# Point mutations in a minibinder against an Rrf2 family regulator

The target was an Rrf2 family transcriptional regulator from Candidatus Gottesmanbacteria.

Target sequence: MQPFMKISKREDFAIIFMSHLARQKSKEFLSLTKIAKSTGLSSFFLKHIALELKNKGLIESREGVIGGYRLKKSPGEISAAEILSAVSKEIVKTACYDGDCRLTSTKCICHSFWGRFNLKLASILNQVSLAEIAKI

Starting binder sequence: SEELEKQVKKALEDLMKDDPEAAKLIKEMKISIEEDKDGKITITLTIPKKYEKLKLMEKMLEAFAKVLFRKGFKSGRLFHNLEVFVIIQ

A model of the two together, with the target as the first chain:
Amino acid sequence: MQPFMKISKREDFAIIFMSHLARQKSKEFLSLTKIAKSTGLSSFFLKHIALELKNKGLIESREGVIGGYRLKKSPGEISAAEILSAVSKEIVKTACYDGDCRLTSTKCICHSFWGRFNLKLASILNQVSLAEIAKI
Amino acid sequence: SEELEKQVKKALEDLMKDDPEAAKLIKEMKISIEEDKDGKITITLTIPKKYEKLKLMEKMLEAFAKVLFRKGFKSGRLFHNLEVFVIIQ
């Protein structure tokens, strides 16, 4: 059976990473090593996620010993949709092939239904701010 | 996990209270939330066949997504390698 919705480690790591940055009161740059220690997440994966978040303009970096990452926008201005889309292509997967539909094995209703649902999901995710996620 | 299942169901009931058919669906559906030893969370929504209608299912899944992301973001646990299944019985 294929899941209706799947959230992998990449999405999870991105949310946790952004939440830690949002909780920084002084807008200081937070080192990848400190984030990895605080979260228990792999430094290797965090480095790749940080690059993707930076490329989408959600965080900025500073080089050097005192360098690291910080938010480029206020937590209230960053949505869950922005974070998840930066690190993921899709959360809801379409399994519509000729003859095989996720809802039934004998009917294909996939591209109309999933298209509408993906729009609704995107709207829901846009309504959740990083400030909300980080409880600030 | 039974406490989390109860909280999710309560939240769904509150969201759907103004739609009598959706409220009945929520009262009769079963929600199972399991976490394995690796931290993977599996949520199974079991829905009675009489509620298998495209618009009603869409409305319920939208409400579930709203509840899931609100509670999941607060706890962090619902984003720890999560899969959601929908079963019609």

All structures and outcomes below were predicted by computation, and none was measured in an experiment.

## Glu58 to Leu

Changing Glu58 to Leu, in the binder's third helix, gave a mutant that ranked lower than the starting design, which served as the first reference. Glu58 had rested against the target's Phe113 and formed a salt bridge with its Arg116. Leucine offers a hydrophobic surface but no charge to pair with arginine, so the missing salt bridge was a plausible cause. The mutant could not be placed on the target with confidence, which left its contacts unknown, and Glu58 was kept.

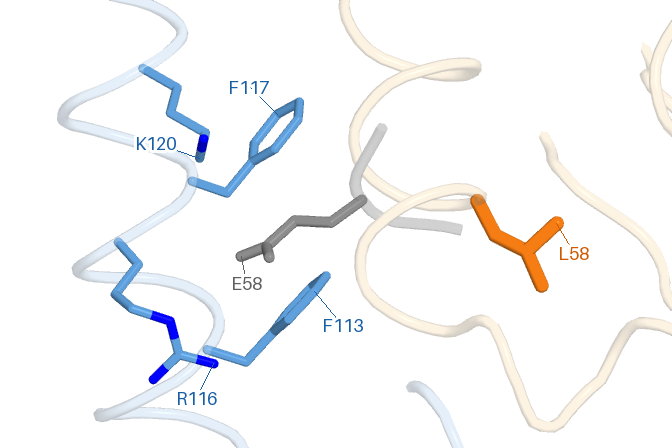
Glu58 to Leu is laid onto the earlier design's pose near target Phe113, Arg116, Phe117 and Lys120, with the old side chain gray, the new one orange and the target's residues blue. Dashes in these pictures mark polar contacts in a single prediction; only those that persist from model to model count as bonds in the text.

## Phe69 to Met

The mutation of Phe69 to Met, farther along the same helix, also ranked lower and was dropped. The phenylalanine had sat among the target's Met5, Ile7, Leu121 and Leu125, a hydrophobic patch shared between a strand and a helix. No reliable binding arrangement emerged for the mutant. Methionine is nonpolar too, but slimmer and more flexible, so the result suggested that this patch needed the breadth and rigidity of a ring.

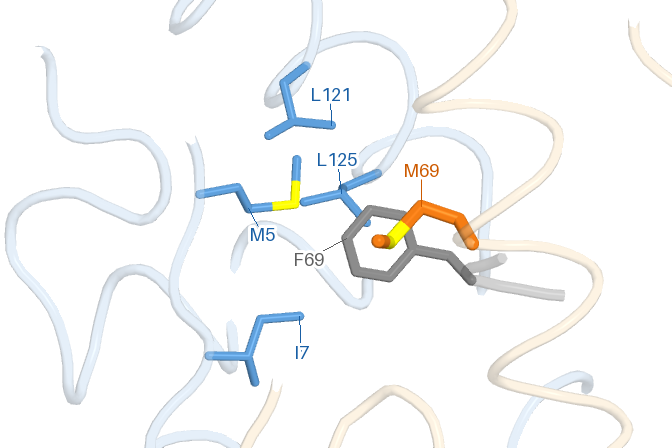
Phe69 to Met is shown with target Met5, Ile7, Leu121 and Leu125.

## Leu82 to Gln

In the binder's third strand, Leu82 to Gln lowered the ranking, leaving the reference unchanged. Leu82 had met the target's Ile7 through both a hydrogen bond between the backbones and side-chain packing. Glutamine could in principle make the same backbone bond, but it would bring a polar amide up to a hydrocarbon side chain. That mismatch may have been the problem, although the predicted complex was too uncertain to show it.

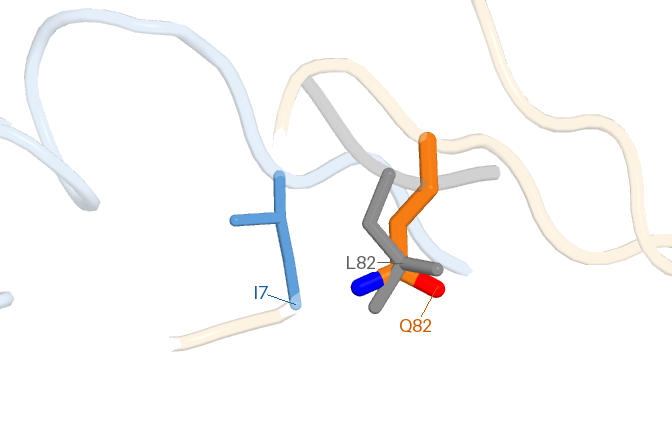
Leu82 to Gln is shown beside target Ile7.

## Leu61 to Trp

A mutant carrying Leu61 to Trp, in the third helix, ranked below the reference and was set aside. Leu61 had nestled against the target's Phe4 and Phe117. Aromatic neighbors can suit tryptophan, but only if there is room for its much larger double ring. Crowding was therefore a reasonable guess, with no trustworthy placement of the mutant to confirm it.

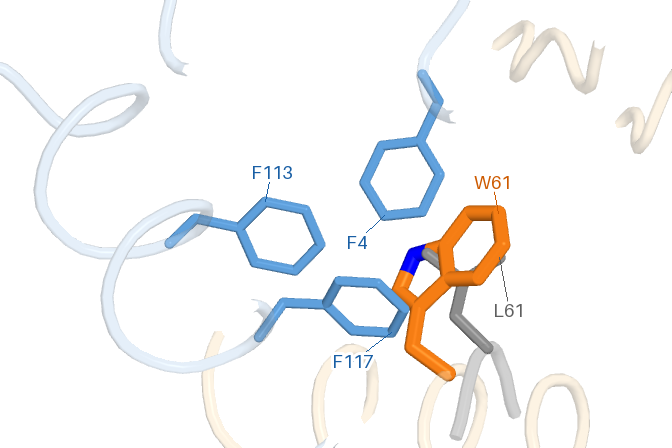
Leu61 to Trp appears with target Phe4, Phe113 and Phe117.

## Val86 to Phe

With Val86 to Phe, in the third strand, the design ranked far higher and became the new reference. Valine had touched only the target's Phe4, whereas phenylalanine kept that contact and also reached Trp114. The binder's third helix gained contacts as well: Met57 and Leu61 now lay against target Phe113, and Ala65 against target Phe117.

The longer, aromatic side chain probably filled space that valine had left open, and it may have helped the helix settle onto the same group of target rings. Phe86 was carried forward.

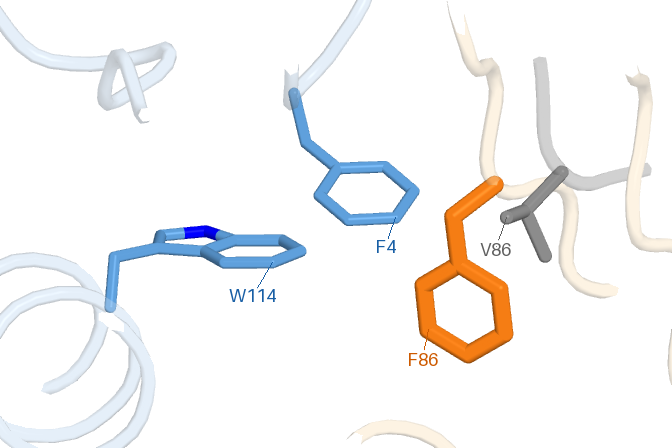
Val86 to Phe is shown with target Phe4 and Trp114.

## Phe64 to Leu

Phe64 to Leu, in the third helix, ranked far lower than the new reference and was discarded. Phe64 had only grazed the target's Met5, and leucine made no lasting contact with the target. Elsewhere, packing was lost between binder Met57 and target Phe113, binder Glu62 and target Lys120, and binder Ala65 and target Phe117. So faint a direct contact could hardly explain so large a drop. The ring may instead have supported the binder's own fold and thereby positioned the helix.

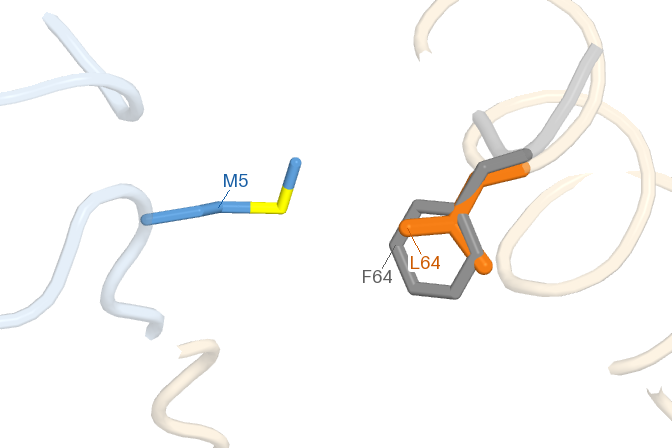
Phe64 to Leu is drawn with target Met5.

## Leu82 to Trp

The ranking fell when the third strand's Leu82 was changed to Trp. Tryptophan preserved the backbone hydrogen bond with target Ile7 and spread across Met5, Lys6 and Ile7, while binder Phe64 gained contact with target Met5. However, binder Phe69 lost its contact with Ile7, and binder His80 lost a backbone hydrogen bond to target Asp12.

The large ring seemed to win its contacts at its neighbors' expense. Together with the glutamine mutant, this pointed to a preference for a nonpolar side chain of moderate size, and leucine stayed.

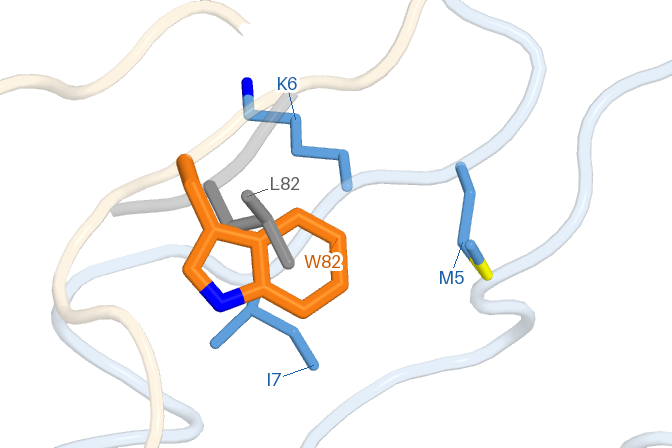
Leu82 to Trp is shown alongside target Met5, Lys6 and Ile7.

## Glu83 to Phe

One position along the strand, Glu83 to Phe ranked lower than the reference and was not adopted. Glutamate had lain against the target's Pro3 and Lys6 and formed a salt bridge with that lysine. Phenylalanine still touched both residues but could not pair with the positive charge. Since the packing survived, the lost salt bridge was the likeliest explanation.

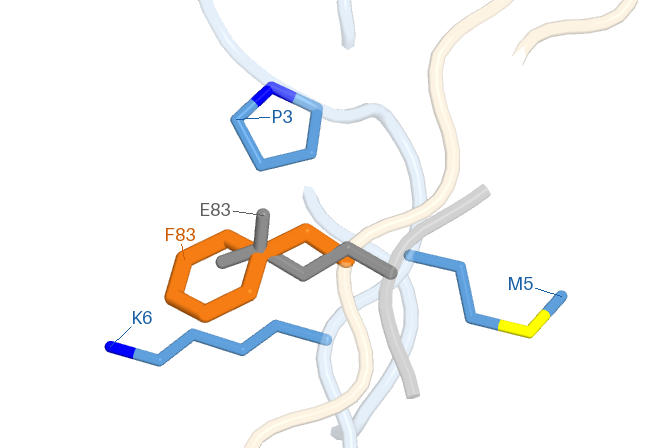
Glu83 to Phe appears with target Pro3, Met5 and Lys6.

## Phe64 to Tyr

Mutating Phe64 to Tyr in the third helix sent the design far lower in rank, so phenylalanine was retained. The marginal contact with target Met5 gave way to no consistent contact at all, a change too small to account for the result. Tyrosine differs only by a hydroxyl group, which needs space and usually a hydrogen-bond partner. With leucine also faring badly, one possibility was a snug nonpolar site within the binder that fitted phenylalanine closely.

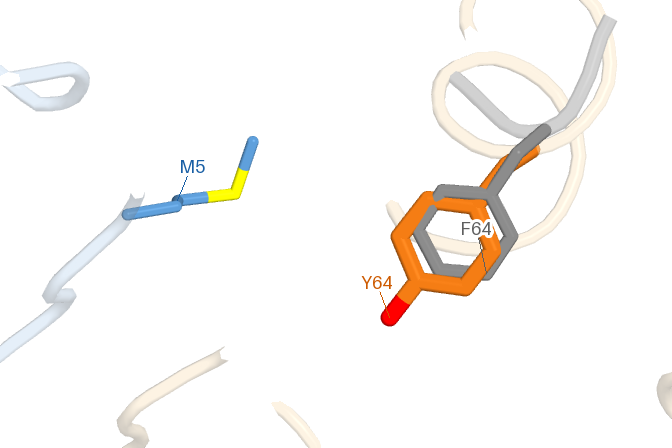
Phe64 to Tyr is drawn with target Met5.

## Lys66 to Val

Lys66 to Val, also in the third helix, left the ranking essentially unchanged. Both side chains leaned on the target's Ile124, which suggested that lysine contributed through its hydrocarbon stem and that its charge mattered little. The backbone hydrogen bond from binder His80 to target Asp12 disappeared without an evident net cost. As the mutant offered no advantage, the reference kept Lys66.

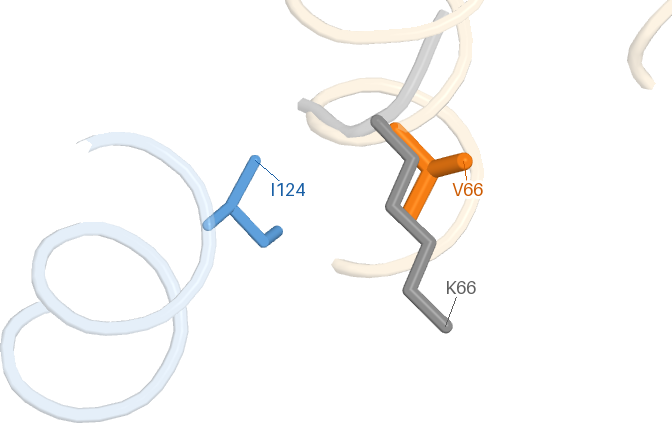
Lys66 to Val is shown beside target Ile124.

## Phe85 to Leu

The mutant with Phe85 to Leu, in the third strand, ranked far below the reference and went no further. Phenylalanine had covered Met1, Gln2 and Pro3 at the start of the target chain, while leucine reached only Met1 and Pro3. In the binder's third helix, Leu54, Glu62 and Ala65 stopped packing against target Ile109, Lys120 and Phe117, respectively. A broad, flat ring may have held the target's terminal segment in a way that also steadied the rest of the interface.

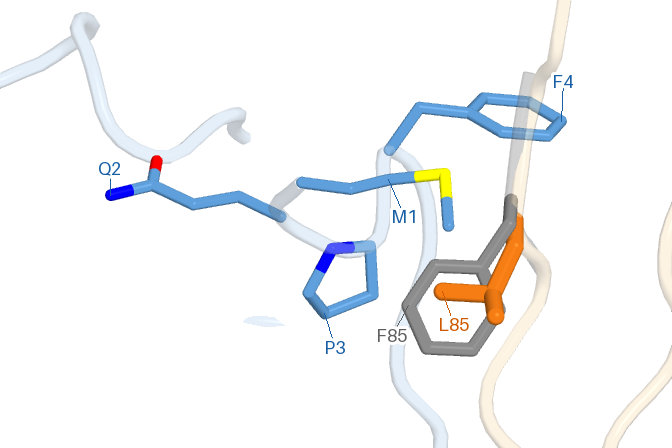
Phe85 to Leu is shown with target Met1, Gln2, Pro3 and Phe4.

## Glu62 to Trp

A much lower ranking followed the mutation of Glu62 to Trp in the third helix. Glutamate had both packed against target Lys120 and formed a salt bridge with it. Tryptophan touched Lys120 and Ile124 but gave up the charge pair. Binder Ala65 also lost contact with target Phe117, and binder His80 traded its backbone hydrogen bond to target Asp12 for a different hydrogen bond to the same residue. Extra hydrophobic surface apparently could not replace the salt bridge, and the bulk may have disturbed the helix's fit. Glu62 remained.

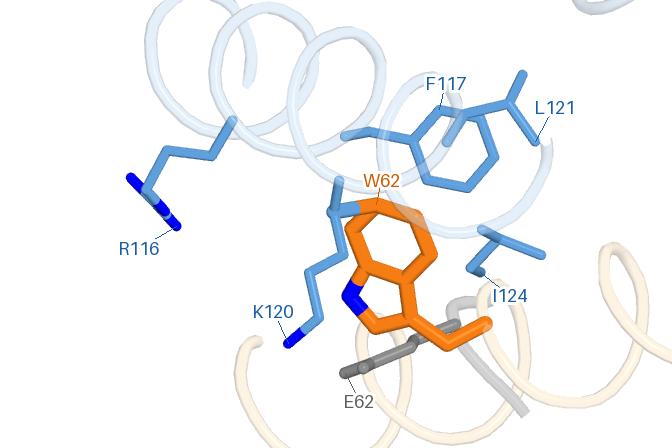
Glu62 to Trp appears with target Arg116, Phe117, Lys120, Leu121 and Ile124.

## Glu83 to Ala

Trimming Glu83 to Ala in the third strand produced a lower-ranking mutant, and the reference stood. Alanine still touched target Pro3 but lost both the packing and the salt bridge with Lys6. A large and a small nonpolar replacement had now each fallen short here, strengthening the inference that the negative charge was what mattered.

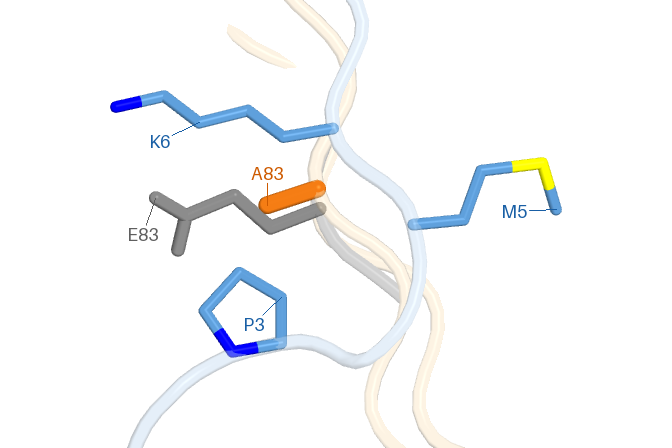
Glu83 to Ala is shown with target Pro3, Met5 and Lys6.

## His80 to Gly

His80 to Gly, in the loop between the third helix and third strand, ranked higher. His80 had made a backbone hydrogen bond to target Asp12, whereas glycine merely brushed Ile7, Ser8, Lys9 and Asp12. The gains appeared earlier in the loop. Binder Gly76 formed backbone hydrogen bonds to target Ser19 and to the main chain of Ile133, and binder Arg77 formed a salt bridge with Asp12. Farther away, binder Leu54 lost contact with target Ile109.

Glycine can adopt backbone angles that are unfavorable for other residues, so it probably let the loop rearrange and bring its neighbors to the target. This mutant, carrying both Gly80 and Phe86, became the reference.

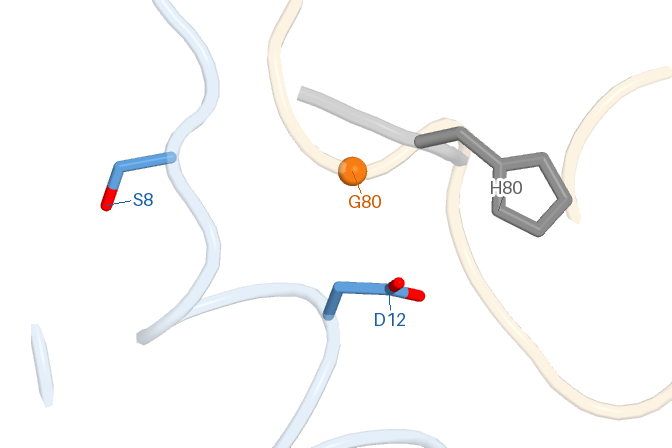
His80 to Gly is drawn with target Ser8 and Asp12.

## Phe73 to Tyr

Near the end of the third helix, Phe73 to Tyr ranked far lower than the updated reference and was rejected. Phenylalanine had occupied a hydrophobic pocket lined by the target's Ile15, Ala80, Leu125, Val128 and Ile133. Tyrosine kept only the contact with Ile133. In the adjoining binder loop, Gly76 lost its hydrogen bond to target Ser19, and Arg77 lost both its salt bridge with Asp12 and its packing against Ile16. The pocket probably had neither room nor a polar partner for the hydroxyl, displacing the ring and the loop with it.

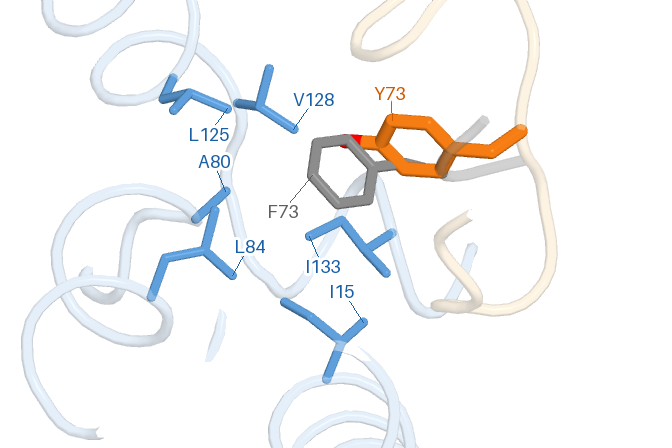
Phe73 to Tyr is shown with target Ile15, Ala80, Leu84, Leu125, Val128 and Ile133.

## Leu54 to Glu

Leu54 to Glu, early in the third helix, ranked about level with the reference. Glutamate maintained leucine's contact with target Phe113 and added a salt bridge to Arg116. The contacts alone did not explain why this brought no benefit. Binder Glu58 already paired with that arginine, so another acidic partner may have had little to add. The mutation was not carried forward.

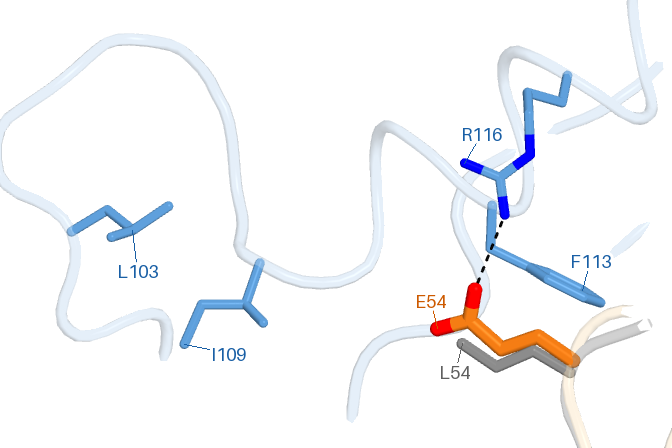
Leu54 to Glu appears with target Leu103, Ile109, Phe113 and Arg116.

## The design with Val86 to Phe and His80 to Gly

The best design overall combined Val86 to Phe with His80 to Gly. It ranked far higher than the starting binder, and its interface was predicted with confidence.

Final binder sequence: SEELEKQVKKALEDLMKDDPEAAKLIKEMKISIEEDKDGKITITLTIPKKYEKLKLMEKMLEAFAKVLFRKGFKSGRLFGNLEVFFIIQ

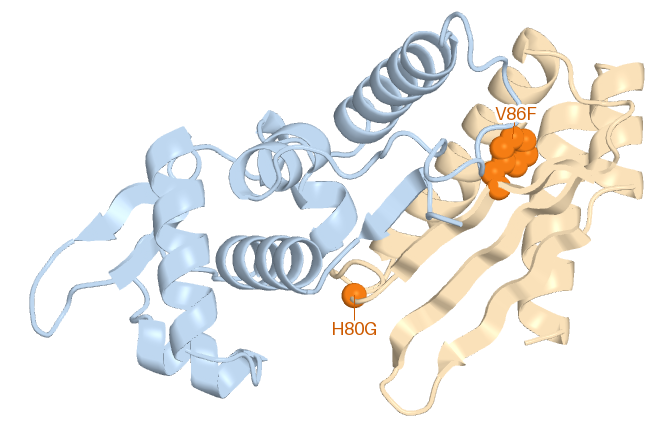
The whole final complex is shown with the target pale blue, the binder pale orange and the changes Val86 to Phe and His80 to Gly as orange spheres.

## What the predictions favored against this target

The predictions favored a binder strand paired with the target's first strand, through backbone hydrogen bonds from Leu82 and Val84, beside a helix covering the neighboring hydrophobic surface. Binder phenylalanines supplied much of the packing: Phe69 between the target's strand and helix, Phe73 in the nonpolar pocket, Phe85 over the start of the chain and Phe86 against target Phe4 and Trp114. Medium-sized leucines were preferred at binder positions 61 and 82, and phenylalanine at 64, possibly to support the fold.

Around this core, the models favored glutamates at binder positions 58, 62 and 83, facing target Arg116, Lys120 and Lys6, respectively. Glycine was preferred to histidine at 80, apparently because it freed the loop to engage the target. Positions 54 and 66 tolerated the one replacement tried at each.

The changes to avoid, on these predictions, were swapping those glutamates for nonpolar residues, adding polar groups at 64, 73 or 82, removing the rings at 64, 69 or 85, and placing tryptophan at 61, 62 or 82. Among the mutations tried, added bulk helped only at position 86, where it reached a further aromatic residue on the target without costing its neighbors their contacts.